The target was a GTP pyrophosphokinase from Bacillota, possibly a single domain of it: MSEELLDLAIELAKKYHKDQFDKGGNPYINHPLAVMNRLDTAEEKIVGVLHDIIEDTELTFDDLREYGFSEKIIAGIDSVTRREGEERGAFIYRAKLNELGRTVKIADLKENRDLSRIPNPQEKDYQRAEKYEREIRILTEDTWIYSDDEWIEILEEK

The starting design was an 83-residue minibinder: MSEKKLIKKIIDIAMALTVTYAIENDKEEEAYELKKLIKEAVKNHDSAKDIARYIIENEEFKKYSENAKGIKKKLEELLKELE

Computed backbone of the complex, before any changes:
């Protein structure tokens, strides 16, 4: 089941990113595949390879449901799909609140911070990578969310 | 929307402000203090409206919202709907 869905996710990513290219003229599909390859579980890999599919293609969440992806996977993809008008910090916090989304967003940021892919990095590139490092730390550390137990405690008084 | 869901929404918006501040200013320790202030606001007020008002009017949150005007506006709009 999960391995068949992973193969489908890869096929969908290749199909719908087919005519897309990065700023360097390389096939855009290389990025979702690189993110996927940093991840371990089938669910993580599915969310990773599809992490830009809603944002960058015509596919919708309902399309993904019709293909048979679980609501857990859909929620993971949604958590790393930036919303219209959403500020970066809000996006990072929202991704952190979903276990799959958090793990995938960390992998995505690790790919994006890799300056070795930029032929002549400028100061702005280094500053952007340092910002990604701060985002990775925030996504990684438990101090930036309330645990389920803390939520129970806080909301029990209401 | 239930009162508990409204309170959670307010907390999430406020935490987005603290995360934004930490990222933009490299001030993780100060942002952690904002998390503690959010918890205090919820403990000391009974309604979503009063919690939102406390956060918006708190000088620490005002200082930190300068880098996240869209998030601040979202919280202000929510308070306006509750009033």
């Amino acid at each position: 089941m999960s391995e068949e869905l992973l193969d489908l996710a890869i096929e969908l990513a290749k199909k719908y990113h087919k005519d897309q290219f990065d700023k360097g003229g390389n096939p855009y599909i290389n990025h979702p595949l690189a993110v996927m390859n940093r991840l371990d579980t089938a669910e993580e890999k599915i969310v990773g390879v599809l992490h830009d599919i809603i944002e960058d293609t015509e596919l919708t969440f309902d399309d993904l449901r019709e293909y048979g992806f679980s609501e857990k996977i859909i929620a993971g993809i949604d958590s790393v799909t930036r919303r219209e008008g959403e500020e970066r910090g809000a996006f990072i916090y929202r991704a952190k609140l979903n276990e799959l989304g958090r793990t995938v967003k960390i992998a995505d940021l690790k790919e994006n911070r890799d300056l070795s892919r930029i032929p002549n990095p400028q100061e702005k590139d280094y500053q952007r990578a340092e910002k990604y490092e701060r985002e990775i730390r925030i996504l990684t550390e438990d101090t930036w969310i309330y645990s389920d137990d803390e939520w129970i405690e806080i909301l029990e008084e209401k | 929307m239930s009162e508990k869901k409204l309170i959670k929404k307010i907390i999430d918006i406020a935490m987005a402000l603290t995360v934004t501040y930490a990222i933009e200013n490299d001030k993780e320790e100060e942002a952690y203090e904002l998390k503690k202030l959010i918890k205090e606001a919820v403990k000391n007020h009974d309604s979503a409206k009063d919690i939102a008002r406390y956060i918006i009017e708190n000088e620490e949150f005002k200082k930190y919202s300068e880098n996240a005007k869209g998030i601040k506006k979202k919280l202000e709009e929510l308070l306006k709907e509750l009033e």

The site combined a helical face of the target, around Ala90, Tyr93, Lys131 and Ile138, with the loop carrying Trp144 and Tyr146 and a final helix bearing Trp151. The binder covered it with helices 1 and 2, while helix 5 reached target Glu87. All structures were modeled, and every statement about binding is a prediction from those models, never a measurement. Each variant was compared with its parent, the best design up to then; mutations always refer to the binder.

The first variant was Asp12Gln + Ala31Phe. Asp12, in helix 1, had hydrogen-bonded to target Tyr93, and Ala31, in helix 2, had rested on target Trp144. Predicted affinity fell. Gln12 lay against target Trp151 instead, and Phe31 added target Thr143, whose backbone lost its bond to binder Lys35. Either broken hydrogen bond might explain the loss.

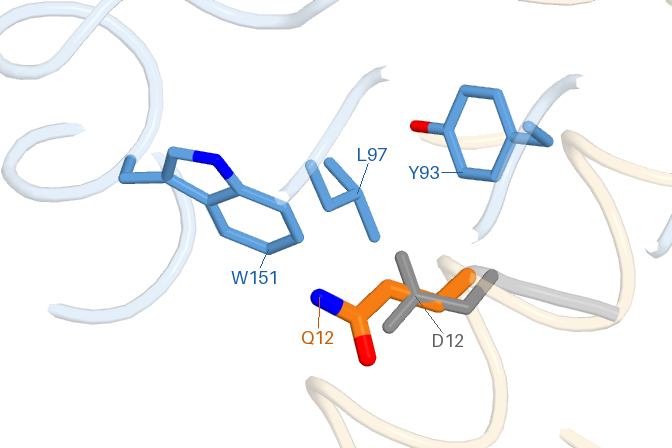
Asp12Gln near target Tyr93, Leu97 and Trp151, with the old side chain gray, the new one orange and target residues blue. The close-ups each come from a single predicted structure, whose polar contacts are dashed; the text counts only contacts that most of the models share.

Asn25Leu changed a helix 1 residue with no steady target contact. Computed binding went down sharply. Leucine made no lasting contact either, but binder Ile11 and Met15 came off target Tyr146. Asparagine often suits helix ends, so the cause may have been structural.

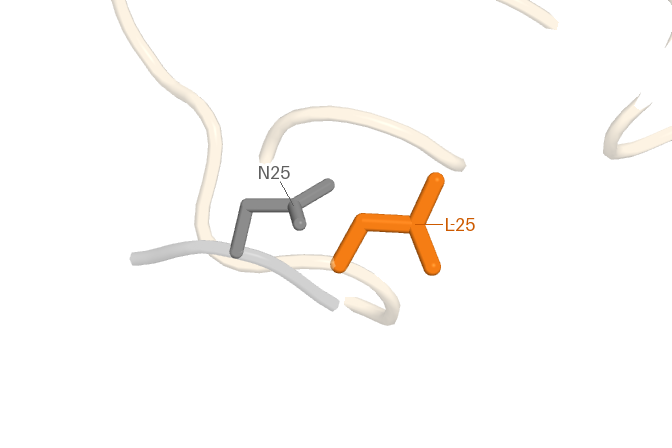
Asn25Leu, with no target residue near enough to draw.

In Val19Tyr + Ile71Val, Val19 of helix 1 had sat among target Gly89, Ile92, Tyr93 and Ile138, and Ile71 of helix 5 against target Glu87 and Ala90. The variant ranked about level. Tyr19 also reached target Lys96 and Trp144, bonding to the latter's backbone, while Val71 only grazed Glu87. Gains and losses may have canceled.

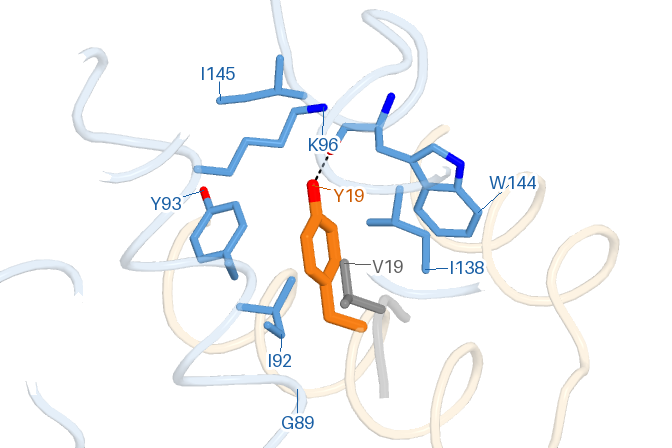
Val19Tyr among target Gly89, Ile92, Tyr93, Lys96, Ile138 and Trp144.

Lys69Pro replaced a helix 5 residue that just brushed target Glu87. This brought a predicted gain, and the variant became the parent. Pro69 was equally peripheral, but neighboring Ala68 now leaned on Glu87. Proline may have stiffened the start of the helix in a useful position.

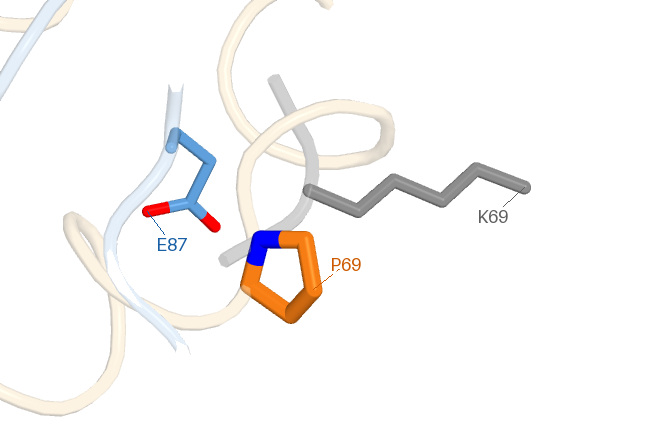
Lys69Pro beside target Glu87.

Val42Ala + Asp46Lys altered the end of helix 2 and the following loop. Val42 had touched target Ile154 and made a backbone bond with target Lys158, which Asp46 scarcely reached. Predicted affinity rose, and both mutations were kept. Ala42 preserved the valine's contacts, and Lys46 formed a salt bridge with target Glu157. A positive charge plausibly suited this acidic stretch, though neither mutation was tested alone.

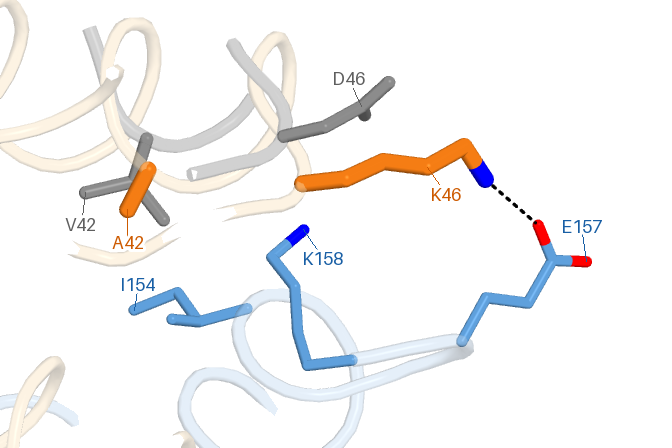
Val42Ala + Asp46Lys by target Ile154, Glu157 and Lys158.

Next came Val19Phe + Glu24Asp, both in helix 1. Val19 had contacted target Gly89, Ile92 and Tyr93, and Glu24 had paired with target Lys131. Computed binding hardly moved, so the parent stayed. Phe19 extended to target Lys96, Ile138 and Trp144, and Asp24 retained the salt bridge. Again, an aromatic ring seemed to fit at position 19 without evident benefit.

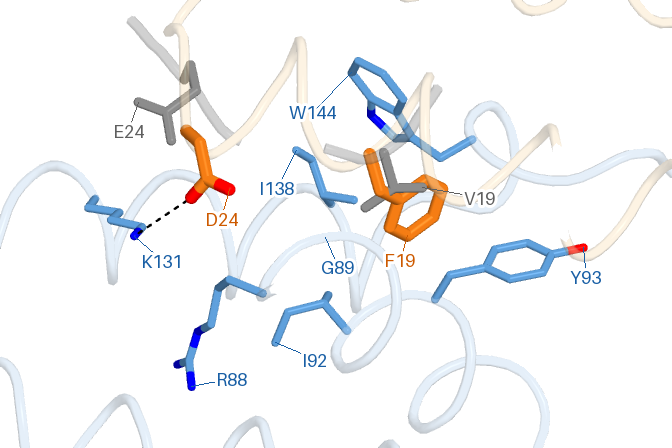
Val19Phe + Glu24Asp with target residues including Tyr93, Lys131, Ile138 and Trp144.

Met15Trp changed a helix 1 residue nestled among target Tyr93, Trp144 and Tyr146. The predicted loss was large. Tryptophan kept those partners and added target Ile145, so the contacts alone did not explain it. Perhaps flexible methionine fitted between the rings where a rigid indole strained.

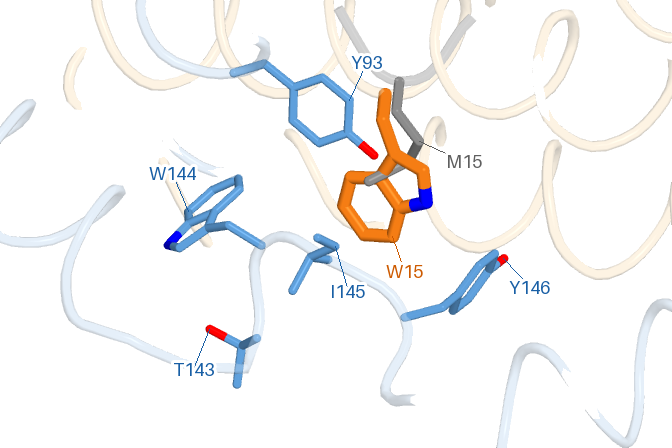
Met15Trp among target Tyr93, Thr143, Trp144, Ile145 and Tyr146.

Lys35Glu reversed a charge in helix 2, where lysine had bonded to the backbone of target Thr143 and Ile145 and lain along Trp144 and Tyr146. It ranked lower. Of these, Glu35 held only Trp144, now with a hydrogen bond. Lysine can donate hydrogen bonds to backbone carbonyls, which a carboxylate cannot, and that probably mattered.

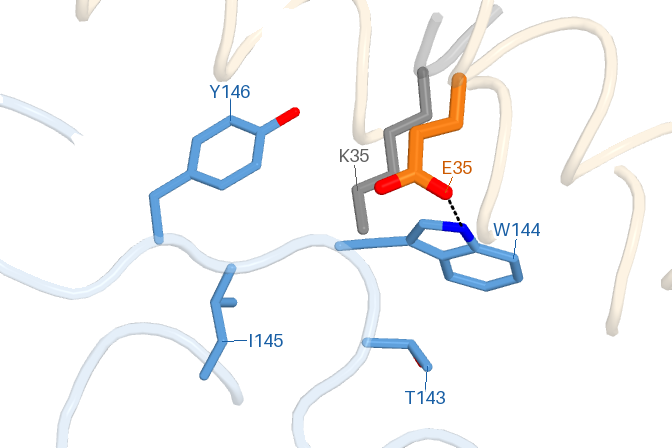
Lys35Glu against the target loop from Thr143 to Tyr146.

Asp12Phe + Lys35Ile + Lys43Arg replaced the partner of target Tyr93, the loop-binding lysine, and a helix 2 residue that met target Glu153 and Ile154. Predicted affinity dropped. Phe12 spread over target Ala90, Tyr93, Arg94 and Leu97 without a hydrogen bond, Ile35 touched only target Trp144, and Arg43 kept a salt bridge to Glu153. Added hydrophobic contact apparently failed to offset the lost polar bonds.

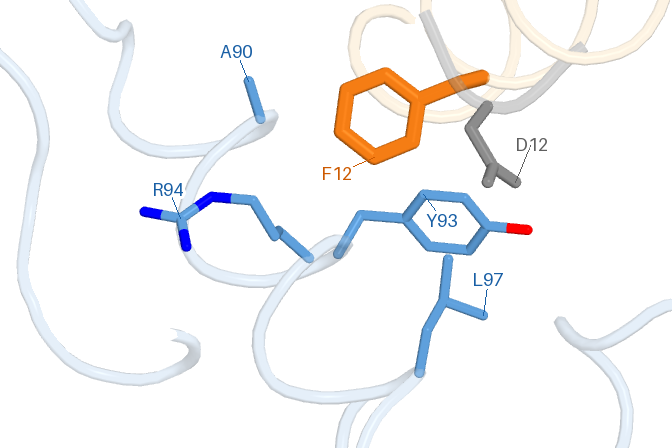
Asp12Phe near target Ala90, Tyr93, Arg94 and Leu97.

Ile23Asp + Glu28Arg + Ile71Val involved three helices. Ile23 had lain against target Arg88, Glu135 and Ile138, Glu28 against target Trp144, and Ile71 against target Glu87 and Ala90. The variant ranked far lower. No reliable bound arrangement emerged, leaving no contacts to interpret. Aspartate beside Glu135 and Ile138 was a plausible culprit, as was arginine near target Arg137.

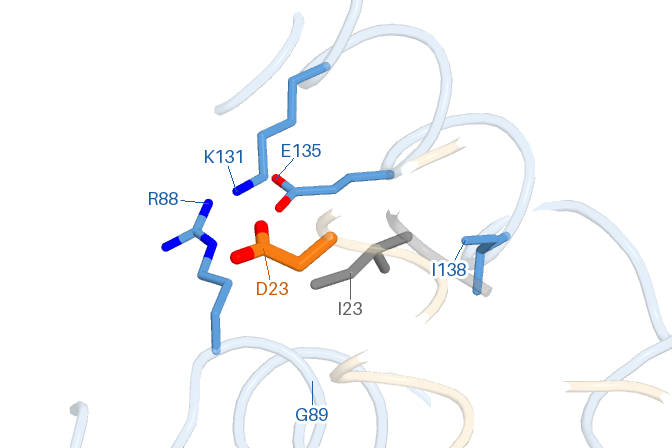
Ile23Asp overlaid on the parent's pose, near target Arg88, Lys131, Glu135 and Ile138.

Glu24Arg swapped the acid paired with target Lys131 for a base. Computed binding went down. The salt bridge vanished, and Arg24 merely skimmed target Arg134, suggesting that this basic patch preferred a negative partner.

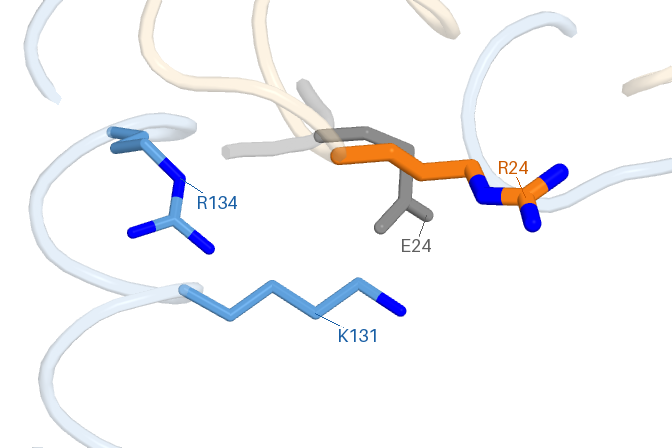
Glu24Arg near target Lys131 and Arg134.

In Asp12Ser + Ile23Phe + Ala68Val, the original residues had engaged target Tyr93, the patch around target Ile138, and, from the loop before helix 5, target Glu87, respectively. Predicted affinity fell steeply. Ser12 and Val68 made only glancing contacts, while Phe23 shifted toward target Trp144 and binder Val19 left target Gly89 and Ile92. The ring may have displaced helix 1, though the missing Tyr93 bond could also have contributed.

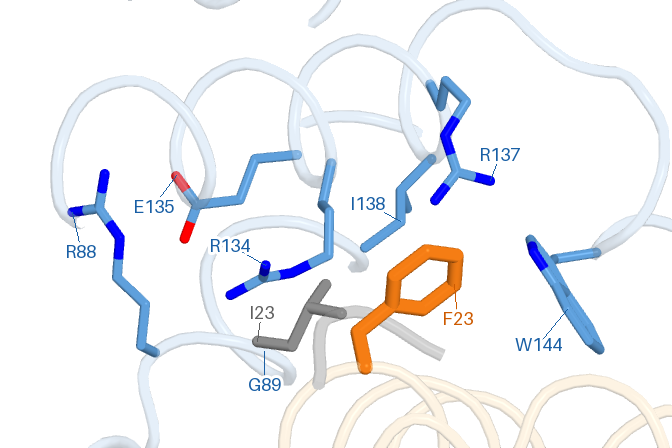
Ile23Phe near target Arg88, Arg134, Glu135, Ile138 and Trp144.

Tyr32Met + Ile38Met changed helix 2, where Tyr32 had covered target Thr143 and Trp144, and Ile38 had met target Tyr146. The result was a predicted loss. Met32 kept both partners, but Met38 had little contact with Tyr146, and binder Lys39 lost its backbone bond to that residue. The more flexible side chains may have supported the loop less well.

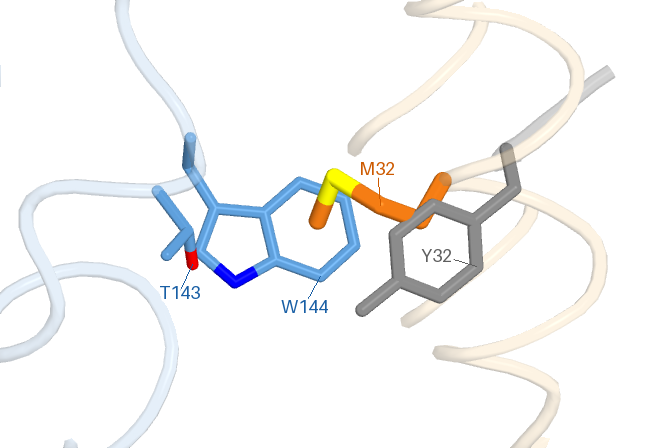
Tyr32Met beside target Thr143 and Trp144.

Ala14Gly + Glu24Asp + Leu34Phe combined two residues lacking steady target contact, in helices 1 and 2, with the partner of target Lys131. The variant ranked higher and became the parent. Asp24 kept the salt bridge, Gly14 and Phe34 stayed off the interface, and binder Val19 and Ile23 regained target Ile138 and Ile92, respectively. Internal repacking may have helped, but no single mutation could be credited.

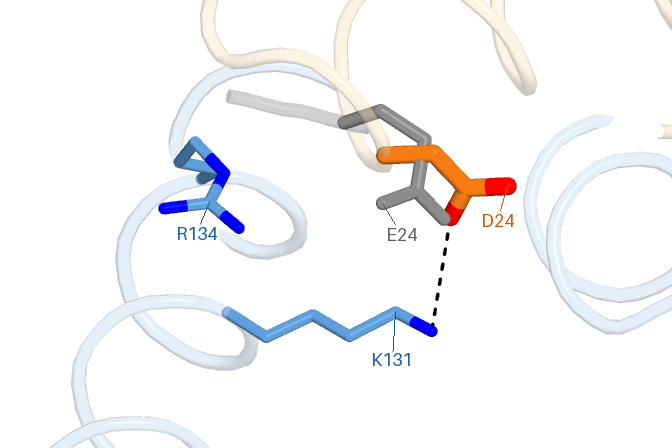
Glu24Asp near target Lys131 and Arg134.

Ile71Ala trimmed the helix 5 side chain that lay on target Glu87 and Ala90. Computed binding went up, and the mutation was retained. Ala71 kept just the backbone bond to Glu87, while binder Thr20 now met target Glu87 and Gly89. Removing bulk may have let helix 1 settle closer; valine here had only been tried alongside other mutations.

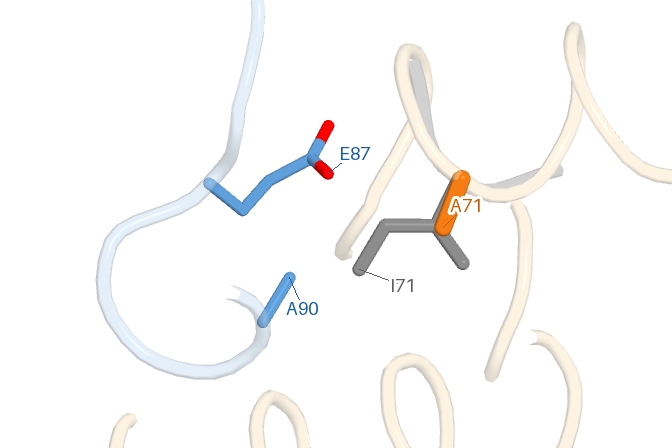
Ile71Ala beside target Glu87 and Ala90.

The best design carried Ala14Gly + Glu24Asp + Leu34Phe + Val42Ala + Asp46Lys + Lys69Pro + Ile71Ala and ranked far above the start, with a confidently predicted interface: MSEKKLIKKIIDIGMALTVTYAIDNDKEEEAYEFKKLIKEAAKNHKSAKDIARYIIENEEFKKYSENAPGAKKKLEELLKELE

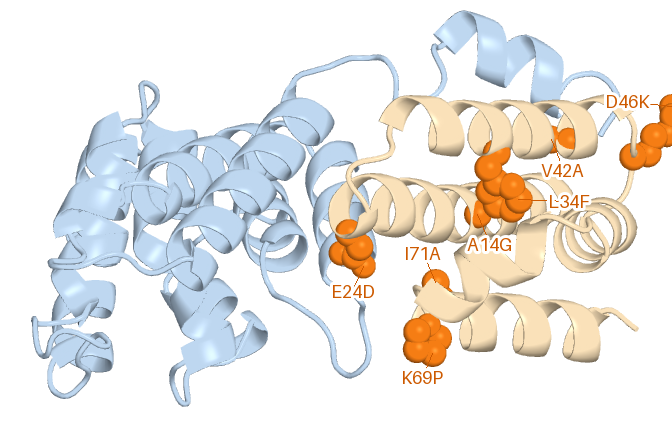
The final complex, target pale blue and binder pale orange, with side chains that differ from the start as orange spheres.

For this target, the predictions favored a hydrophobic stripe on binder helix 1: Ile11 and Met15 against the target's aromatic rings, Val19 beside target Tyr93, and Ile23 on target Ile138. Around it they favored Lys35 for the target's loop backbone and an acid at position 24 for target Lys131. Evidence from combined mutations also pointed to Asp12 for target Tyr93 and Lys46 for target Glu157. At helix 5, proline at 69 and alanine at 71 were preferred.

The changes to avoid were tryptophan at 15, leucine at 25, charge reversal at 24 or 35 and, less certainly, aspartate or phenylalanine at 23. Larger side chains often added contacts without any predicted gain.